Interviewer: The target is a carboxypeptidase regulatory-like domain-containing protein from Gimesia: MIRSGLFIGLLSLVLSGCGTQLGDEPSRRVVQGTVIYEEAPITDGLIRFTPLGEQGGPASSAYIKNGTFIIDHKGGVPLGKHRVQVEAYRPVDKKVEDSPMDDGPSTEQYLPDEWNSASTLEIQIEAGQEPHKHEFNLKK

The starting binder is a nanobody, numbered sequentially rather than by an antibody scheme: QVQLQESGGGLVQPGGSLRLSCAASGTIFSDHPMGWYRQAPGKERELVASIQRSIVLSYAESVEGRFTISRDNVKNTLYLQMNSLKPEDTAMYYCRDFKTDSWGQGTQVTVSS

In silico complex, binder last:
């Protein structure tokens, strides 16, 4: 079974529009920060910001590398409240490098569900010129 | 050390399609977040698309709906399917492995009538 996170894939609703429309583009802000689990930086992970509420917008995701991430494409994350989900990955013990017909993943997701599938973590993204900086400190 | 080699660029008419490939060697490809960047003359390098495992992380607004990032973990190859190409897509396209910070040498895409 593939660990197919909570991502339903790309929401293409925006793609059926007439391209860029003035006044319909959500205001955005660059978001960057750190992600720590049990006092250690998450070295290899994923962070996703999903807008809450009807005025929403597309989700924004970034790779977490050595405890840090940045979302700056398209000007960043849409303003407003977001649900935050975090996944973290580590090597699987005793995995052998064998046949090309590898049946299992070489990493495993190790954060508890309350930081991803059952996450209630939220963040408010406000307007501003400087990047929105945040430290996510996650516990067991 | 990861080594990345792009291919599939070329000259194409507006409205045409190209499929870029990035062959990865020297590491386990399937667990590495990967992306495509491009740099047009006189512009900064920009992220075009990125993927982690089987999940697409992002597309640049200018390519969304026209480009598709995908990967083949058996062949250790990252793809960028580029449809409905426009002259503004003309650029050098680079593959990047975000985990090792490795870059390929690039493949040129030129869209002109």

Where do they meet?

Designer: Along the target's strands and adjoining loops. In the binder's CDR1, Asp31 hydrogen-bonds to target Ser106 and Thr107. CDR2 lies across target Gly45, Ser61, Tyr63, His73 and Tyr89, while CDR3 forms salt bridges with target Asp44 and Lys65. Every structure and effect on binding here is computed, not measured.

Interviewer: True or false: with Asp31Leu, the binder no longer binds as well as the starting design.

Designer: True, it is predicted to bind less well. Leucine's side chain cannot replace aspartate's hydrogen bonds to target Ser106 and Thr107, which may matter, but no reliable pose emerges to confirm that.

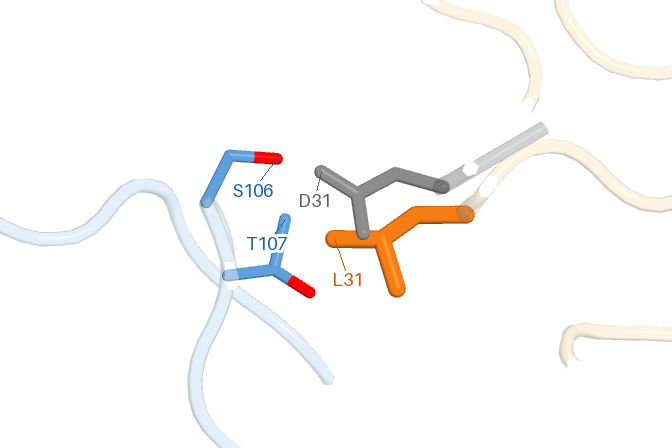
Asp31Leu laid onto the earlier pose, with the old side chain gray, the new one orange, and target Ser106 and Thr107 blue. Each close-up shows one of several predicted models, with close polar atoms joined by dashes; a bond that most other predictions lack is treated as absent in the text.

Interviewer: What would you expect Thr100Ile to do to binding?

Designer: Probably weaken it. This CDR3 threonine has no lasting contact with the target, and the variant's placement is uncertain, so contacts don't explain the loss.

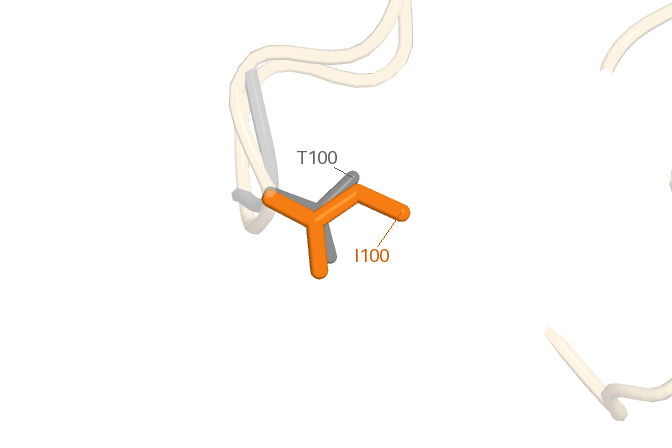
Thr100Ile laid onto the earlier pose, with no target residue close enough to draw.

Interviewer: Is the interaction likely to be reinforced by Ser30Gly/Asp31Leu?

Designer: No, it is predicted to be undermined. Binder Ser30 has no stable contact to lose, but Asp31's hydrogen-bonding group is again removed. Where this variant sits is unclear.

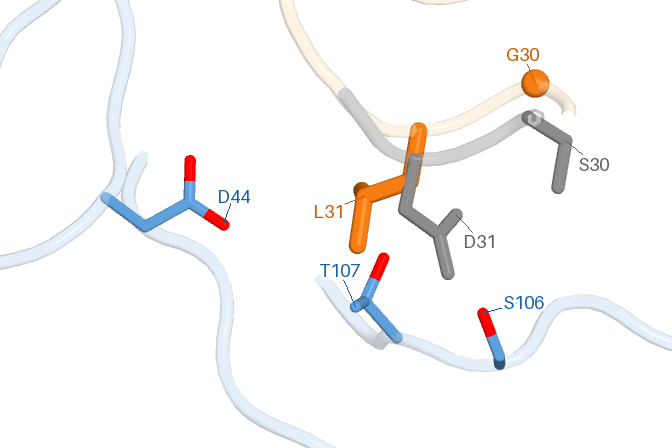
Ser30Gly/Asp31Leu on the earlier pose, beside target Asp44, Ser106 and Thr107.

Interviewer: Is binding impaired by Asp31Leu/Pro33Tyr?

Designer: Yes, in the prediction. Besides losing the aspartate, CDR1 trades a compact proline resting on target Tyr63 for a bulky aromatic. Crowding is possible, but the pose is unreliable and tyrosine's share of the loss unknown.

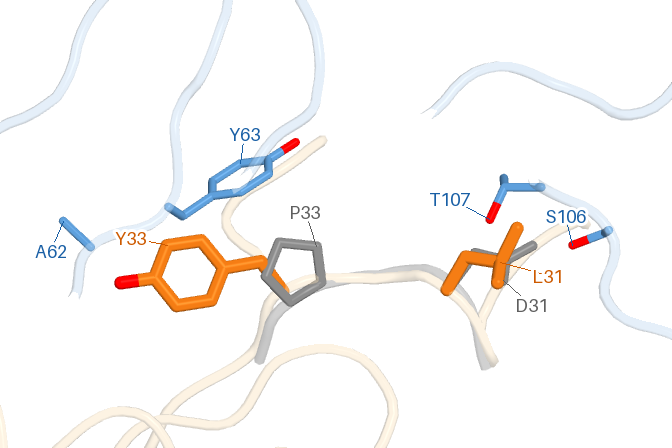
Asp31Leu/Pro33Tyr on the earlier pose, with target Ala62, Tyr63, Ser106 and Thr107.

Interviewer: Does Leu57Ser/Phe98Trp make the binder stickier?

Designer: No, less sticky as modelled. Binder Leu57 originally touches target Ser61, and binder Phe98 lies against target Tyr63. Shrinking the first or enlarging the second could spoil the fit, though there is no dependable pose to check.

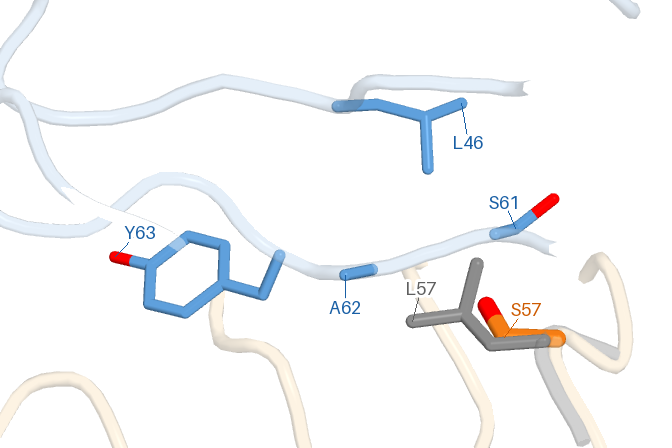
Leu57Ser on the earlier pose, with target Leu46, Ser61, Ala62 and Tyr63.

Interviewer: Would you expect Asp31Tyr to destabilise the complex?

Designer: Yes, that is the prediction. A large ring may not reproduce aspartate's short-range bonds to target Ser106 and Thr107, although its placement is unresolved. The starting design remains the running best.

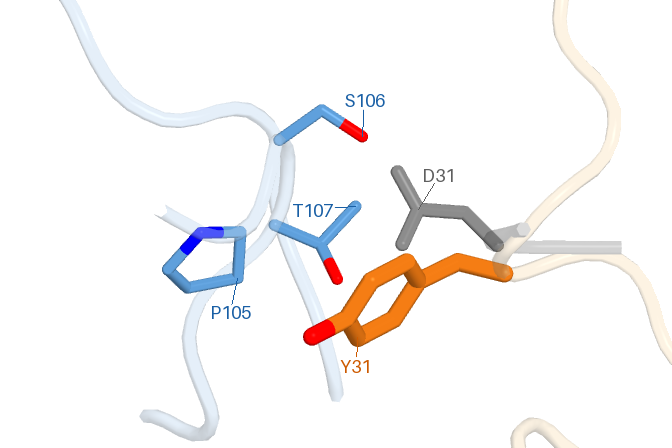
Asp31Tyr on the earlier pose, near target Pro105, Ser106 and Thr107.

Interviewer: True or false: Gln52Phe/Lys99Arg binds less well than the running best.

Designer: False; it is predicted to bind better, and becomes the running best. In CDR2, Gln52's hydrogen bond to the target's Gly45 backbone gives way to phenylalanine packing against target Leu46 and Tyr89, natural partners for a hydrophobic ring. In CDR3, arginine keeps the salt bridge to target Asp44 and also lies against that residue and Thr107. The pose shifts, and binder Arg53 exchanges its hydrogen bond to target Thr107 for a salt bridge with Glu87. Neither mutation can be credited alone.

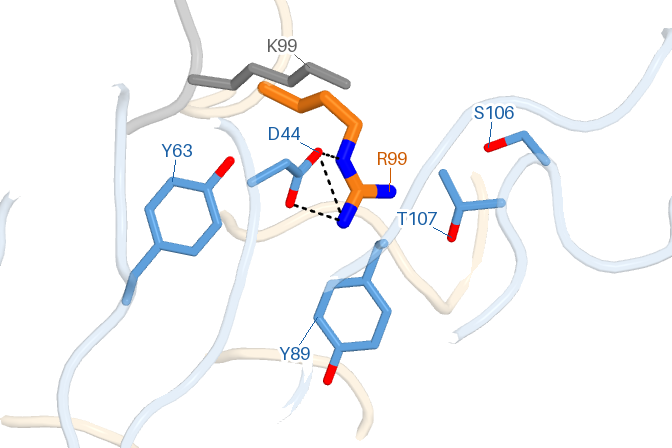
Lys99Arg with target Asp44, Tyr63, Tyr89, Ser106 and Thr107.

Interviewer: What should Phe29Glu/Pro33Ile do to binding strength?

Designer: Weaken it greatly, by the prediction. Binder Phe29 has no regular target partner, whereas Pro33 meets target Tyr63. Replacing both might disturb CDR1's shape, but no trustworthy pose is available.

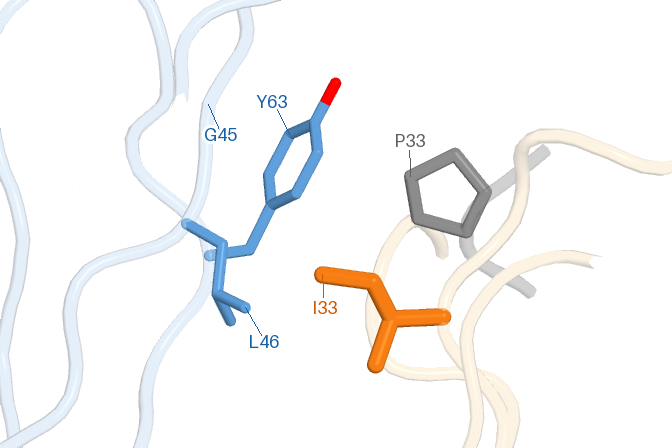
Pro33Ile with target Gly45, Leu46 and Tyr63.

Interviewer: Is Phe29Gly likely to reinforce the interaction?

Designer: No, it is expected to undermine it. Neither residue consistently touches the target, yet binder Arg53 loses its salt bridge to target Glu87. Phenylalanine may act indirectly, by supporting CDR1.

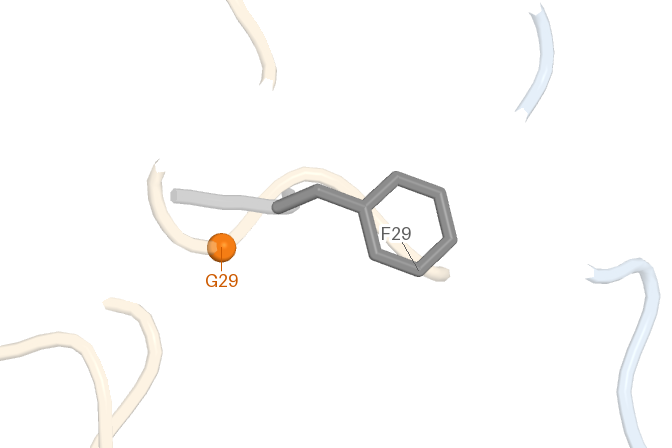
Phe29Gly, with the old binder laid onto the new pose and no target residue close enough to draw.

Interviewer: Does Ser58Pro/Asp101Ser impair binding?

Designer: Yes, predicted binding is severely impaired. Binder Ser58 contacts target His73, and proline could distort the backbone there. Serine at binder position 101 cannot keep the salt bridge to target Lys65. With the pose uncertain, either could be responsible.

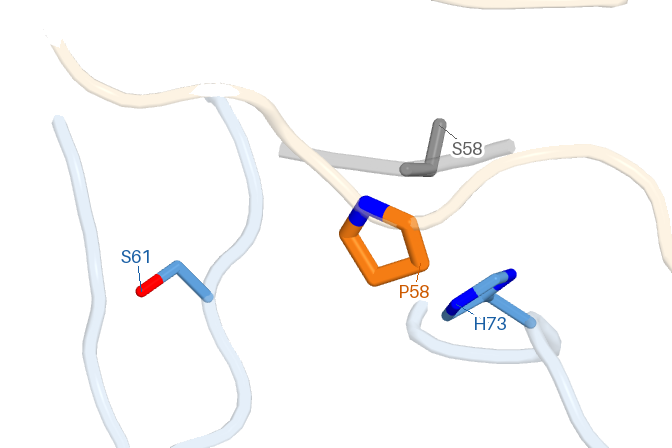
Ser58Pro on the earlier pose, with target Ser61 and His73.

Interviewer: Does Ser30Gly/Asp31Leu make the running best stickier?

Designer: Yes, stickier as modelled, and both mutations are carried forward. Where Asp31 hydrogen-bonds to target Thr107, leucine nestles against target Tyr89, Pro91 and Thr107, whose rings and methyl group suit a nonpolar side chain. Binder Gly30 has no lasting contact. As the pose shifts, binder Phe52 reaches target Gly45, binder Arg53 returns from target Glu87 to Thr107, and binder Phe98 leaves target Tyr63. The same pair hurts the starting design, so its benefit appears to depend on Gln52Phe/Lys99Arg.

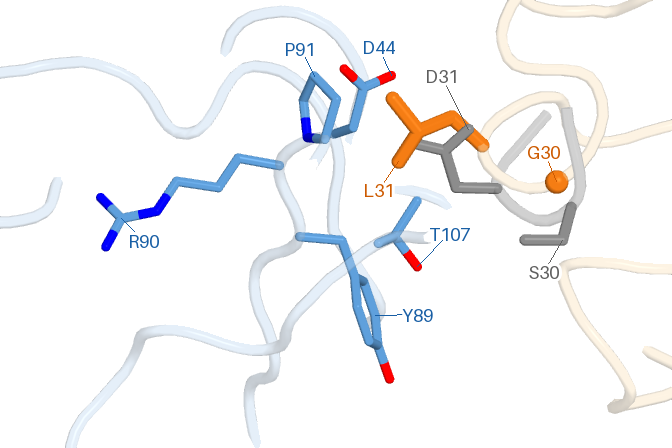
Ser30Gly/Asp31Leu, with the old binder on the new pose, beside target Asp44, Tyr89, Arg90, Pro91 and Thr107.

Interviewer: Would Leu31Tyr destabilise the complex?

Designer: Yes, the computed complex is less stable. Leucine's packing against target Tyr89, Pro91 and Thr107 disappears, and tyrosine finds no consistent replacement. It may be too large for that spot.

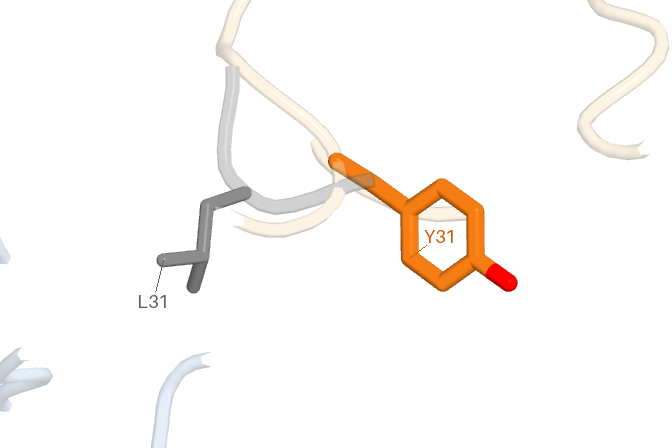
Leu31Tyr, with the old binder on the new pose and no target residue near enough to draw.

Interviewer: True or false: with Ser58Val, binding falls short of the running best.

Designer: False; predicted binding improves, and valine stays. Both residues touch target His73, but valine offers its ring more nonpolar surface, which may explain the gain. Elsewhere, binder Leu31 adds contact with target Asp44, while binder Asp101 loses its salt bridge to target Lys65.

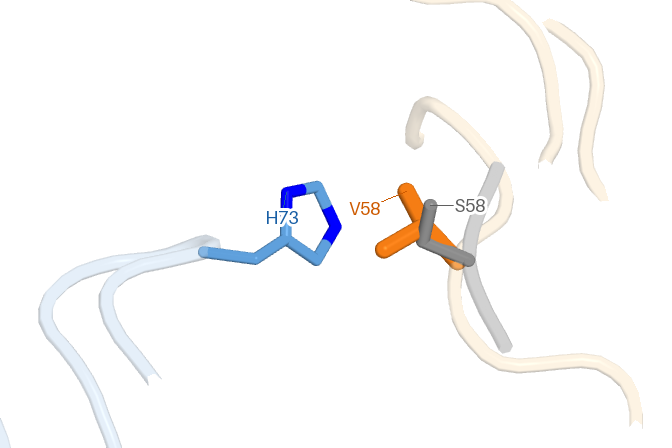
Ser58Val with target His73.

Interviewer: What do you expect from Leu31Asp/Val58Ser?

Designer: Much weaker predicted binding. Aspartate regains hydrogen bonds to target Ser106 and Thr107 but gives up packing against Asp44, Tyr89 and Pro91. Serine still meets target His73. The pose moves, separating binder Phe52, Ile55 and Leu57 from target Gly45, Leu46 and Ala62, respectively. The recovered bonds apparently cannot compensate.

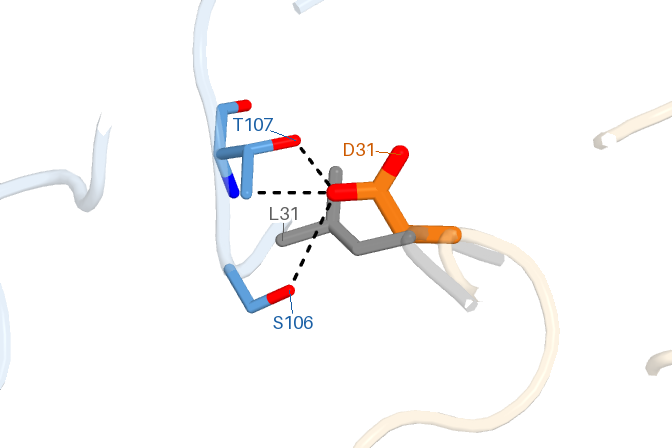
Leu31Asp, with the old binder on the new pose, beside target Ser106 and Thr107.

Interviewer: Is the interaction likely to be reinforced by Leu31Glu?

Designer: No, it is predicted to be badly undermined. Glutamate hydrogen-bonds to target Thr107 in place of leucine's packing, the pose shifts, and the same CDR2 contacts vanish. As a lone mutation, it suggests that binder position 31 helps set how the whole nanobody sits.

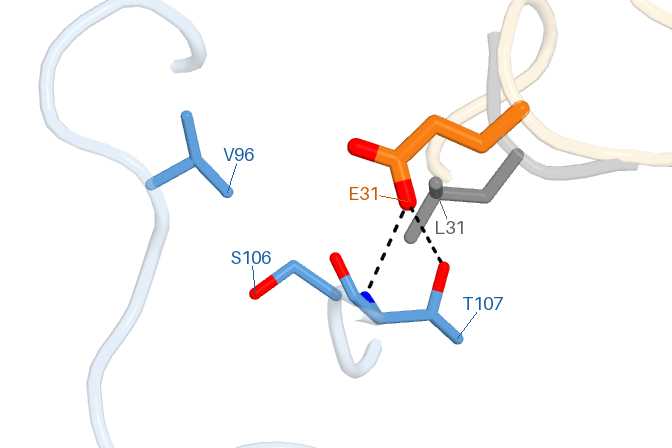
Leu31Glu, with the old binder on the new pose, near target Val96, Ser106 and Thr107.

Interviewer: Is binding impaired by Leu31Met/Phe52Leu?

Designer: Yes, heavily, according to the prediction. Methionine keeps target Asp44, Pro91 and Thr107 but swaps Tyr89 for Arg90. Leucine keeps target Leu46, Tyr63 and Tyr89 but misses Gly45, and binder Leu57 loses target Ala62. These modest changes hardly explain so large a drop; exact shape may matter.

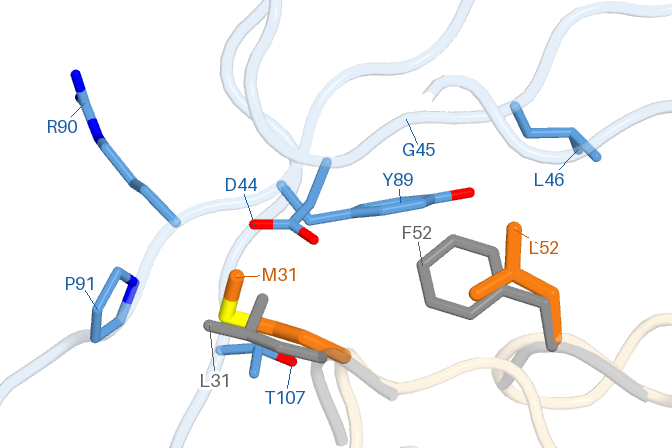
Leu31Met/Phe52Leu, with the old binder on the new pose, among target Asp44, Gly45, Leu46, Tyr89, Arg90, Pro91 and Thr107.

Interviewer: Does Leu31His/Leu57Glu make the binder stickier?

Designer: No, far less sticky as modelled. Polar side chains replace both the leucine against target Tyr89 and Pro91 and the one against target Ser61 and Ala62. Lost hydrophobic packing is a plausible cause, but the variant cannot be placed reliably.

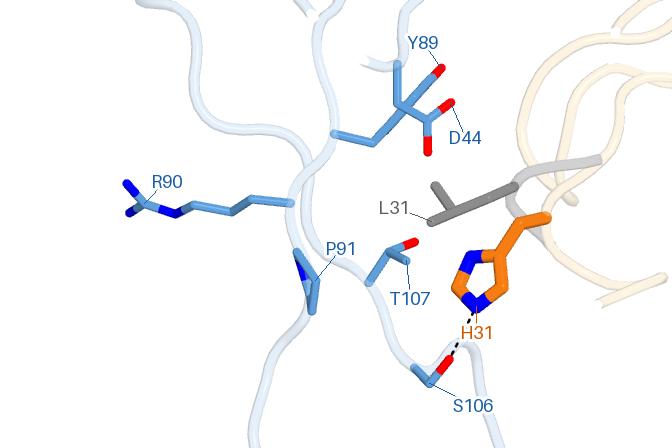
Leu31His with target Asp44, Tyr89, Arg90, Pro91, Ser106 and Thr107.

Interviewer: Which design is best overall?

Designer: The one carrying Ser30Gly/Asp31Leu/Gln52Phe/Ser58Val/Lys99Arg. Its interface is modelled with confidence, and it is predicted to bind far better than the start: QVQLQESGGGLVQPGGSLRLSCAASGTIFGLHPMGWYRQAPGKERELVASIFRSIVLVYAESVEGRFTISRDNVKNTLYLQMNSLKPEDTAMYYCRDFRTDSWGQGTQVTVSS

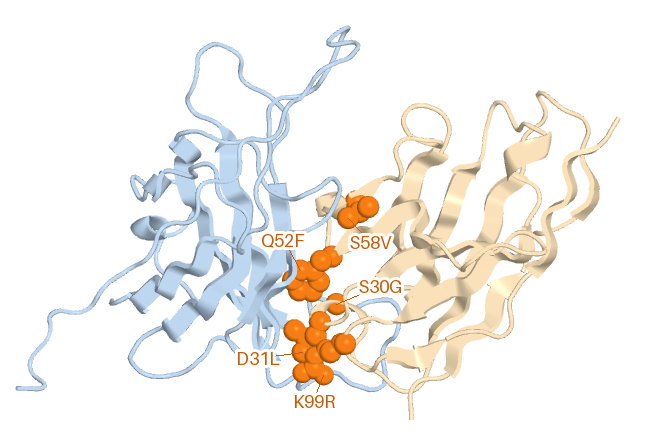
The final complex, with the target pale blue, the binder pale orange and side chains that differ from the start as orange spheres.

Interviewer: What does this target want from a binder?

Designer: The predictions favor closely fitted nonpolar packing: leucine at binder position 31 against target Tyr89 and Pro91, phenylalanine at 52 over target Gly45, Leu46, Tyr63 and Tyr89, and valine at 58 beside target His73. Leucine's advantage appears only with Phe52 and Arg99 present. Binder Pro33, Ile55 and Leu57 extend the packing, while Arg99 supplies a positive charge for target Asp44 and binder Arg53 hydrogen-bonds to target Thr107.

In that arrangement, they disfavor acidic residues or tyrosine at binder position 31. Removing Phe29 also looks costly, despite its lack of lasting target contact. Replacing Pro33, shrinking Phe52, making position 57 polar and putting proline at 58 all warrant caution, though each appears only alongside another mutation.